Scientist: What is the target here, and where does the binder sit on it?

Colleague: It is a DUF4325 domain-containing protein from Oceanospirillaceae, possibly one domain of a longer chain. The binder is a nanobody.

Scientist: Here are the two sequences, each numbered sequentially along its chain.
Target: MKTYKMQEIFGIVCGDGTKALTFLKDCVLPSLQEKNSTVFDFEGVRVLSSSFSNALFGNLIINEGKSALTQIRFVNTSSLVQSEIKSGITLGLSKHSMKWHSEAITA
Starting binder: QVKLEESGGGLVQAGGSLRLSCAASGSTSGLIIMGWFRQAPGKEREFVADIMTKTGITYYADSVKGRFTIYRDNYKNTVYLQMNSLKPEDTAVYYCNAYDLDRLQYYWGQGTQVTVSS

Predicted structure:
């Protein structure tokens, strides 16, 4: 099991989609491909931007498919953070379900 | 907040059929995926089938494709797994699961035993 303390990694505001993509590629995708369960701990995070959530969680689902949802959990989320996570997951499921020719983000 | 109740398991001879049911109750409006996993003795839990509740798109494990059919009823809170041409290797505890997008988590049923005798 791998726990990412998001406030420690990104600060009170998780807003930078480029940093989110790098984190996905370098940390999250390798861990999921080794079949580790993953926890995203949002203790201390006040803001999660749409660009960050789409970049991290949207692309996670595009790359790994809906099966990744059995491996990940979200804890210590405010209602605003939950709303942004939901939006990112929804976008990823929409693009993956359509089976359009999209490239997955790889490590 | 979401409770899943499986039914329909039992003992059946090879080549036979069973239909599993899973009724979801509680706060079910956020459920976007409903489906089935199974676990045979001494093996890891494996995916069987699921359905996207808003689009109706279905997915099947290769081992059951063509033999099993997943579908929902008109009320959207119950899913069924029709299992035809059953084989002894289908023997397992079958677990219903559902993903709740509003709560960002899976819910799991307690399981129902399916035993296929030769």

Colleague: The modelled site is mostly helical. The target offers two positive lysines, K66 and K86, and a greasy patch formed by L69, F74, I85 and I89. The binder's D50 (CDR2) and D102 (CDR3) form salt bridges with K66 and K86 respectively. I33 in CDR1 and M52 and Y59 in CDR2 pack on K66, while Y99, L101, L104 and Y106 in CDR3 cover the greasy patch and its edges. Structures and outcomes alike are a model's predictions: plausible, but untested by experiment.

Scientist: Take I57→T/Y59→D/D102→E/L104→N. In the binder, I57 only grazes the target's S97, Y59 packs on K66, D102 pairs with K86, and L104 sits against F74, Q82 and I85. I was wondering whether you might tell me if this change is predicted to make a weaker binder.

Colleague: Yes, a much weaker one by prediction, so the parent sequence stays. The model finds no reliable placement for the variant, so there are no new contacts to read. One likely factor is polar asparagine replacing greasy leucine beside F74 and I85, but four replacements came together.

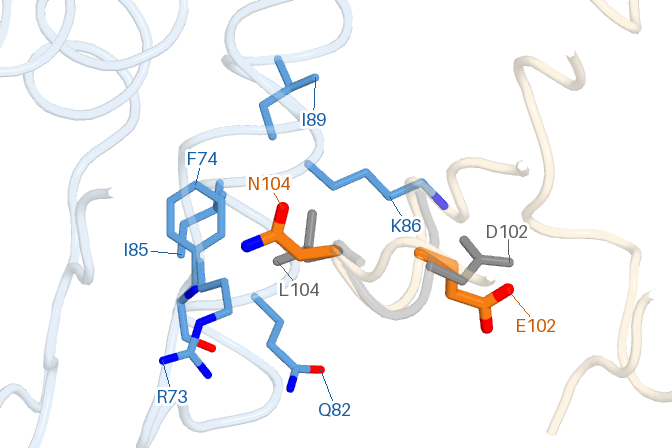
L104→N and D102→E laid onto the earlier pose, near the target's F74, I85 and K86; the old side chains are gray, the new ones orange and the target's residues blue. Throughout, dashed lines are the polar contacts of just the one model drawn; the text counts only contacts that most of the models share.

Scientist: Next, D50→N/Y99→N. D50 pairs with the target's K66, and Y99 packs on L69. Real talk, is that predicted to be bad news for binding?

Colleague: Yes, predicted binding suffers badly, and the parent sequence is kept. Again the model can't place the variant with confidence. Asparagine has no negative charge to offer K66, which may matter, though the loss of the Y99 ring can't be separated from it.

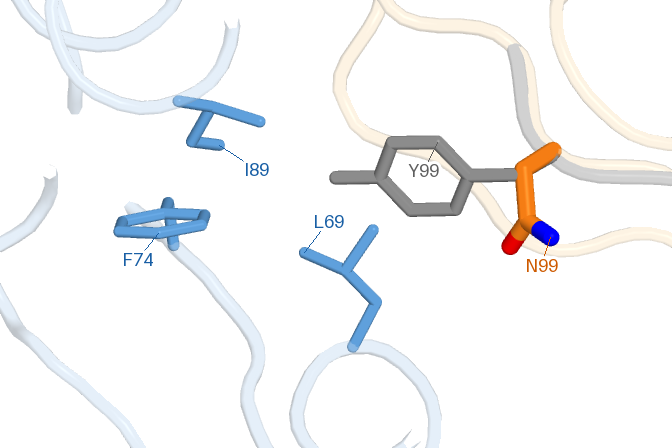
Y99→N laid onto the earlier pose, with the target's L69, F74 and I89.

Scientist: Now T58→I/Y106→S. T58, in CDR2, has no steady contact with the target; Y106 packs on L69 and T70. Does predicted binding survive intact?

Colleague: Yes, and it is predicted to improve, so this variant becomes the parent sequence. The pose shifts. I58 lightly meets the target's I105 and A107, while S106 keeps only a faint touch on L69 and T70. Framework residues gain contacts: F37 with S67, E44 with K35 and W108 with T70. Perhaps the smaller serine allows the shift, but the two replacements aren't separated.

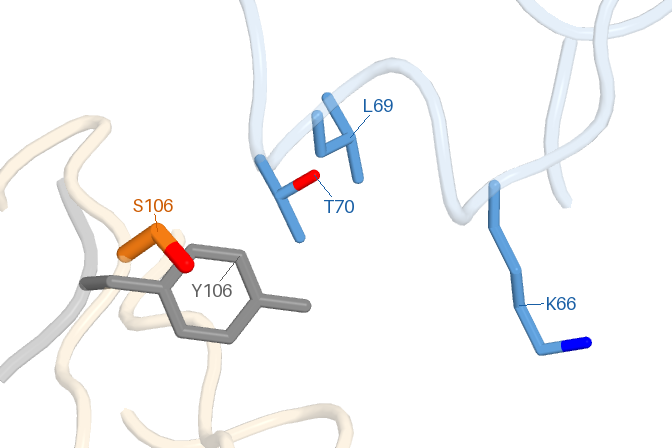
Y106→S, with the target's K66, L69 and T70.

Scientist: From that parent, D50→Y/M52→F/Y99→F/S106→G. D50 still pairs with K66, M52 packs on K66, Y99 covers L69, and S106 grazes L69 and T70. I was wondering whether you might tell me if the model expects a weaker binder.

Colleague: Yes, a far weaker one is expected, and the parent sequence stands. No dependable pose emerges. Tyrosine at 50 lacks the negative charge that suited K66, a plausible contributor. Y99→F keeps an aromatic ring, so its share is unclear.

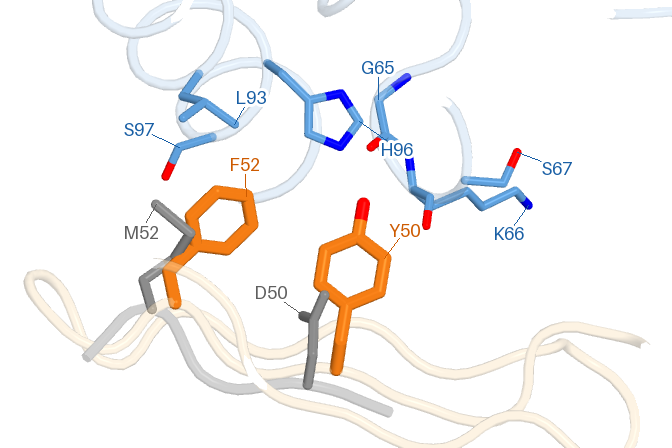
D50→Y and M52→F, with the target's K66, L93 and H96.

Scientist: D50→T/I57→L/Y59→G/Y99→K, then. D50 and Y99 are as before and I57 still brushes S97, but Y59 now packs on the target's K66 and W100 and hydrogen-bonds to S97. Real talk, bad news for predicted binding?

Colleague: Yes, the predicted loss is large; the parent sequence remains. The variant's placement can't be trusted. Glycine has no side chain to replace the tyrosine ring, and threonine no charge for K66. Either could contribute.

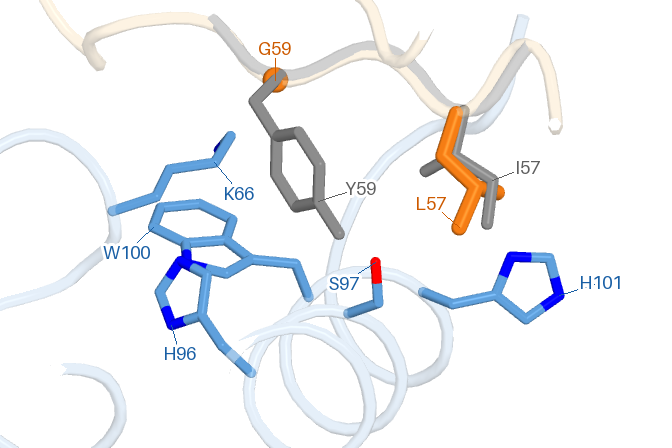
I57→L and Y59→G laid onto the earlier pose, with the target's K66, S97 and W100.

Scientist: What about Y59→I/L101→F/D102→E/L104→F? Y59 has those same contacts, L101 packs on K86 and I89, D102 pairs with K86, and L104 lies against F74, Q82, I85 and K86. Does predicted binding survive?

Colleague: No, it is predicted to weaken severely, and the parent sequence holds. The model offers no convincing pose. Phenylalanine is greasy like leucine but bulkier, so two of them may crowd the patch. Glutamate keeps the negative charge, so charge loss at 102 isn't the explanation.

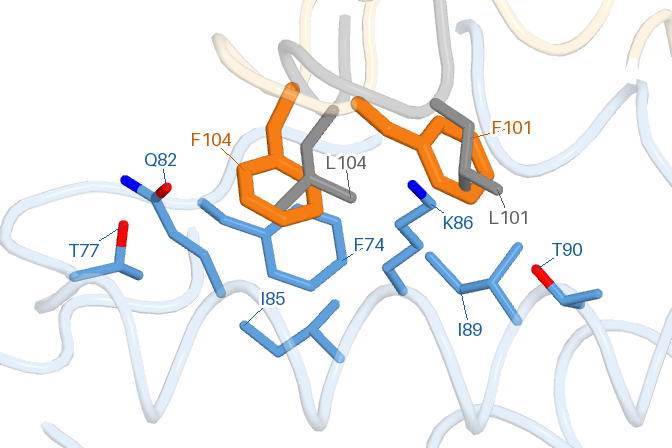
L104→F and L101→F, with the target's F74, I85, K86 and I89.

Scientist: I33→W/L101→T is a smaller set. I33 packs on the target's K66, and L101 on K86 and I89. I was wondering whether you might tell me if it is predicted to bind more weakly.

Colleague: Yes, much more weakly by prediction, so it isn't carried forward. Here the contacts are readable: W33 reaches both K66 and L69, but T101 keeps K86 and loses I89. Threonine is smaller and less greasy, which may explain part of the drop; the bulk of tryptophan may also count.

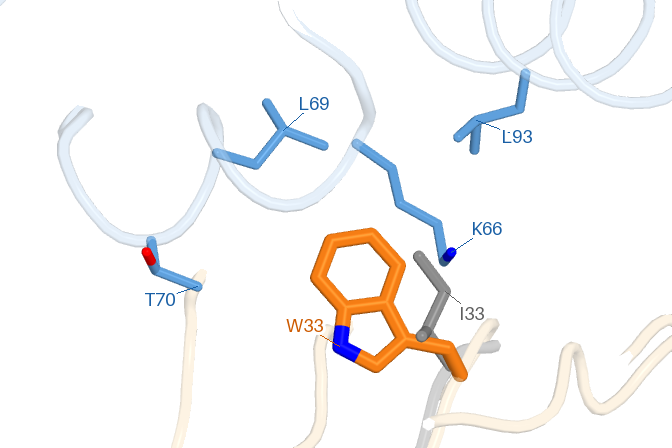
I33→W, with the target's K66, L69 and L93.

Scientist: Then I33→V/G56→M/Y59→R/N97→I. I33 packs on K66, G56 in CDR2 grazes A107, Y59 holds K66, W100 and S97, and N97 in CDR3 brushes T70. Real talk, is this bad news for predicted binding?

Colleague: Yes, predicted binding falls steeply, and the parent sequence is unchanged. No pose can be relied on. Arginine gives up the aromatic ring and brings a positive charge near the target's K66, a likely but unisolated problem.

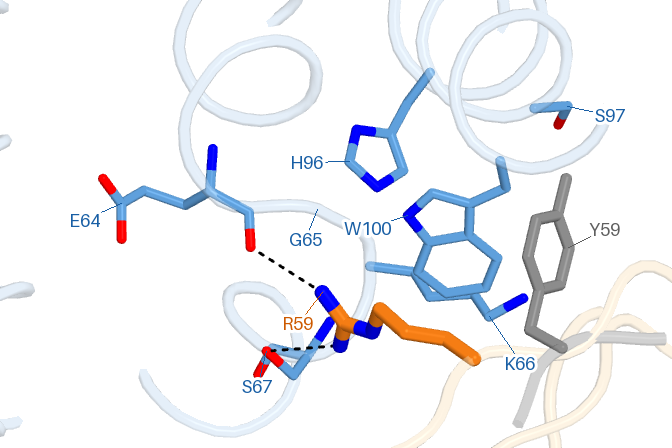
Y59→R, with the target's K66, S97 and W100.

Scientist: Y99→L/S106→R next. Y99 packs on the target's L69, and S106 lightly touches L69 and T70. Does predicted binding survive that intact?

Colleague: No, the model expects it to weaken greatly, so the parent sequence stays. The placement is unreliable once more. Leucine is greasy but has no ring, and arginine puts bulk and charge where serine was small. Either could hurt.

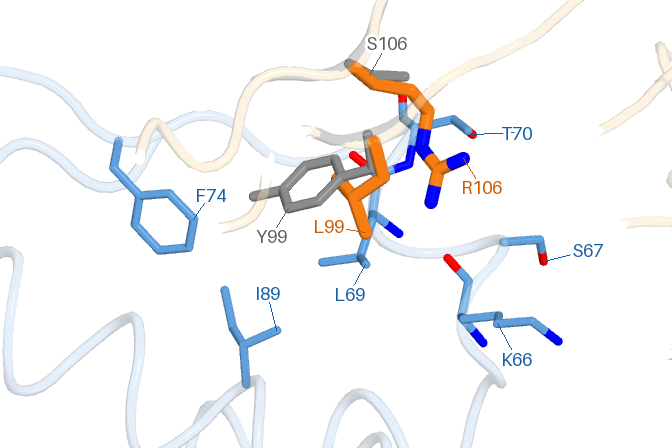
S106→R and Y99→L laid onto the earlier pose, with the target's L69, T70 and I89.

Scientist: K54→R/Q105→L involves CDR2 and CDR3 residues with no steady contact to the target. I was wondering whether you might tell me if it is predicted to be a weaker binder.

Colleague: Not weaker; stronger, by prediction, and it becomes the parent sequence. Neither R54 nor L105 gains a steady contact, and L104 even loses its packing on K86. The contacts don't explain the gain.

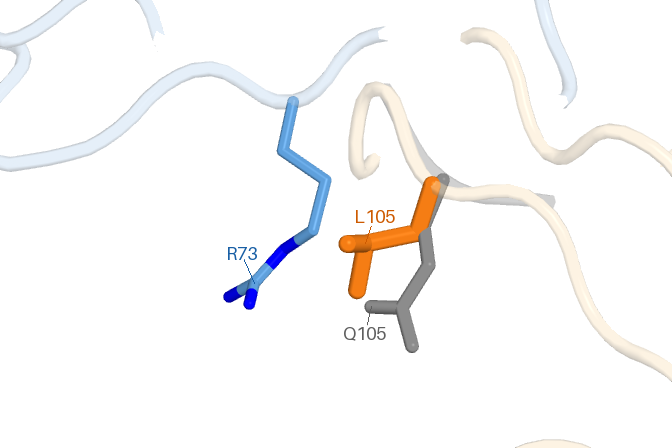
Q105→L, with the target's R73.

Scientist: On that parent, D50→P/Y59→L. D50 packs on and pairs with K66; Y59 now packs on W100 alone. Real talk, bad news for predicted binding?

Colleague: Yes, a large predicted drop, so the parent sequence is kept. P50 still packs on the target's K66 but, being uncharged, has no salt bridge. L59 stays on W100, M52 swaps K66 for W100, and E44 loses its salt bridge with K35. The weakened charge pairing is a reasonable suspect.

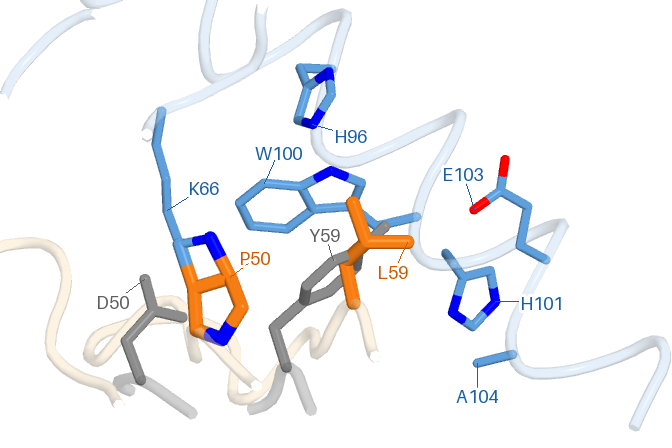
Y59→L and D50→P, with the target's K66, W100 and E103.

Scientist: M52→L/R54→K is milder. M52 packs on the target's K66 and L93, and R54 has no steady contact. Does predicted binding survive intact?

Colleague: No, it is predicted to weaken, though less drastically than in the large drops; the parent sequence stays. L52 keeps K66 but loses L93, and K54 still touches nothing steadily. Those contacts don't settle which replacement is responsible.

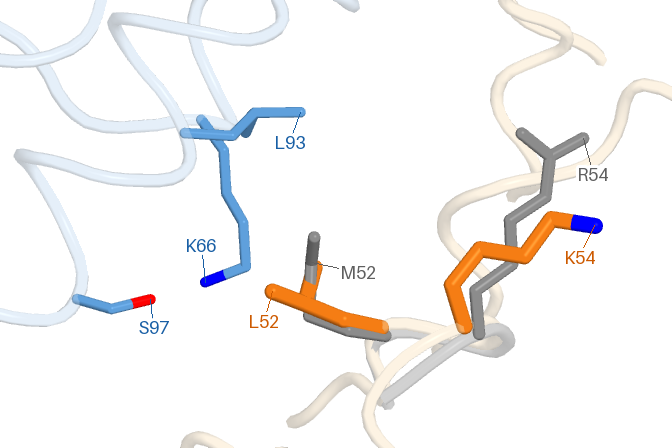
M52→L and R54→K, with the target's K66, L93 and S97.

Scientist: I32→V/M34→E/M52→L/S106→Y, then. In CDR1, I32 grazes the target's L93 and M34 has no steady contact; M52 packs on K66 and L93, and S106 faintly touches L69 and T70. I was wondering whether you might tell me if the model sees a weaker binder.

Colleague: Not weaker; it is predicted to be stronger, and it becomes the parent sequence. Y106 packs on L69 and T70, Y59 gains a hydrogen bond to H96, and Y99 reaches I89. V32 still grazes L93, E34 contacts nothing steadily, L52 keeps only K66, and F37 loses S67. The larger, aromatic Y106 may help, but four replacements share the result.

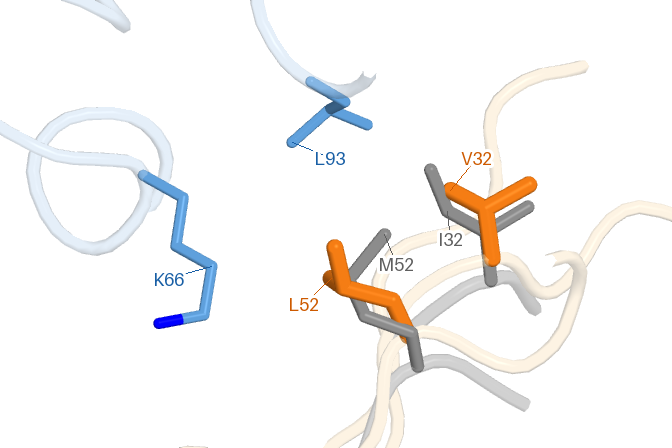
M52→L and I32→V, with the target's K66 and L93.

Scientist: Now Y59→R/L104→E. Y59 packs on the target's K66, H96 and S102 and hydrogen-bonds to H96; L104 packs on F74, Q82 and I85. Real talk, is it predicted to be bad news?

Colleague: Yes, predicted binding suffers heavily, and the parent sequence stands. No trustworthy pose appears. A charged glutamate is a poor match for greasy F74 and I85, and arginine again gives up the ring near K66; the two effects can't be divided.

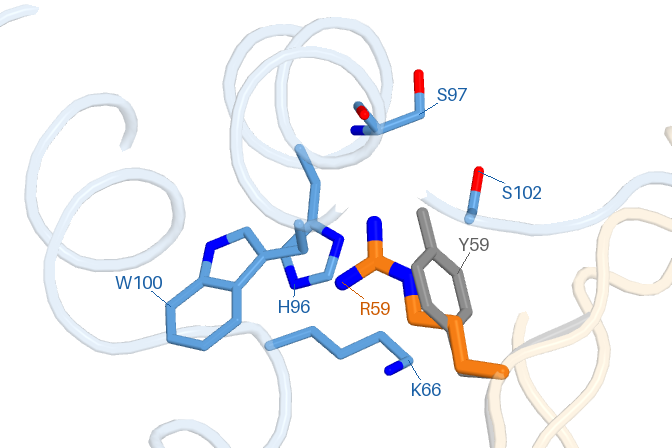
Y59→R laid onto the earlier pose, with the target's K66, H96 and W100.

Scientist: And D50→R/L104→T? D50 pairs with the target's K66, and L104 has the same contacts as before. Does predicted binding survive?

Colleague: No, it is predicted to weaken sharply, so the parent sequence remains. The model can't settle on a pose. Arginine would set positive against positive at K66, a likely cause, alongside the smaller, more polar threonine.

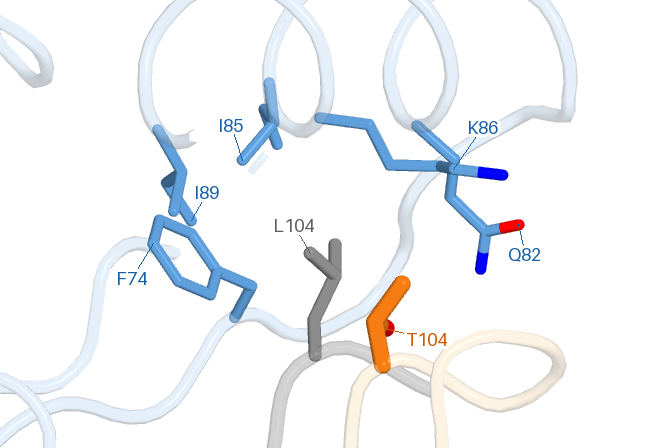
L104→T laid onto the earlier pose, with the target's F74, I85 and I89.

Scientist: L52→S/I58→L, both in CDR2. L52 packs on the target's K66 and I58 on I105. I was wondering whether you might tell me if it is predicted to be weaker.

Colleague: Yes, far weaker by prediction, and it is set aside. S52 has no steady contact, L58 only brushes A104, and Y99 loses I89. Small, polar serine probably gives up useful packing, though I58→L may contribute.

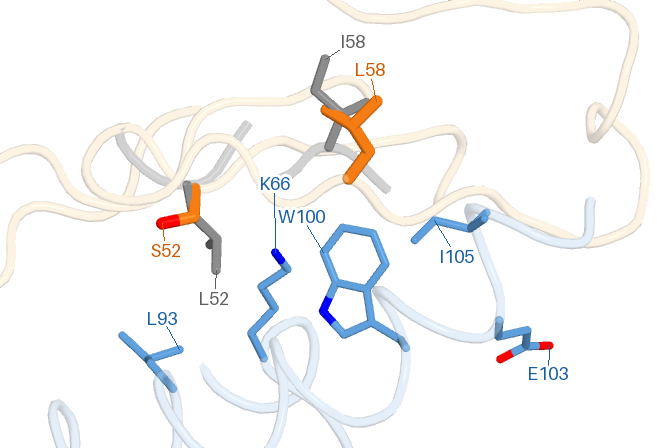
I58→L and L52→S, with the target's K66, E103 and I105.

Scientist: S29→F/G30→S sits in CDR1, where neither residue has a steady contact with the target. Real talk, bad news for predicted binding?

Colleague: No, good news: predicted binding rises, and this variant becomes the parent sequence. F29 and S30 still make no steady contact, so the interface doesn't explain why.

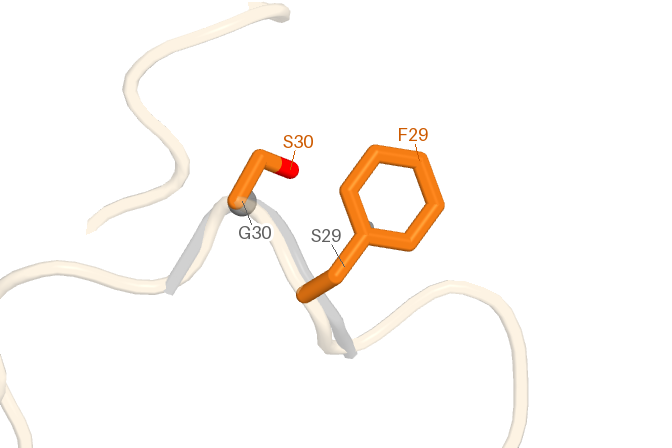
S29→F and G30→S, with no target residue close enough to be drawn.

Scientist: That was the last variant. Which sequence is best overall?

Colleague: That last one, predicted to be a far better binder than the start.
Final binder: QVKLEESGGGLVQAGGSLRLSCAASGSTFSLVIEGWFRQAPGKEREFVADILTRTGIIYYADSVKGRFTIYRDNYKNTVYLQMNSLKPEDTAVYYCNAYDLDRLLYYWGQGTQVTVSS

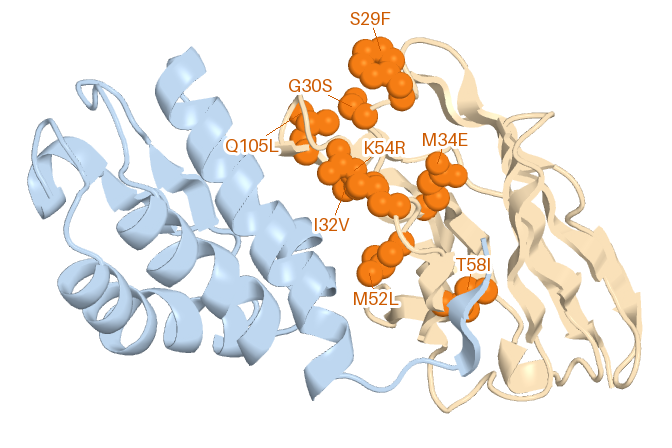
The whole final complex, with the target pale blue, the binder pale orange and the side chains that differ from the start shown as orange spheres.

Scientist: So what does this target want from a binder?

Colleague: The predictions favor a negative charge at 50 to meet the target's K66: N, Y, T, P and R there all appear in variants with large predicted losses. D102 pairs with K86; glutamate keeps that charge, but was tried only within losing sets, so its own effect is unknown.

Scientist: And the greasy contacts?

Colleague: Keep leucine at 101 and 104, facing I89 and the F74/I85 patch. Polar replacements look risky, and bulkier phenylalanine has no support. Keep tyrosine at 59, near K66, H96 and W100, and at 99, on L69 and I89; every replacement tried at either fell within a losing set. Position 52 wants a greasy side chain on K66, and leucine can serve. I58 is favored too, with a backbone hydrogen bond to E103 in the final model.

Scientist: Which lessons stay open?

Colleague: Position 106, since serine and tyrosine each arrived in an improved variant, and the gains at 29, 30, 54 and 105, which contacts don't explain. Above all, avoid losing the charge at 50 or putting polar groups against the greasy patch, remembering that no replacement was tested alone.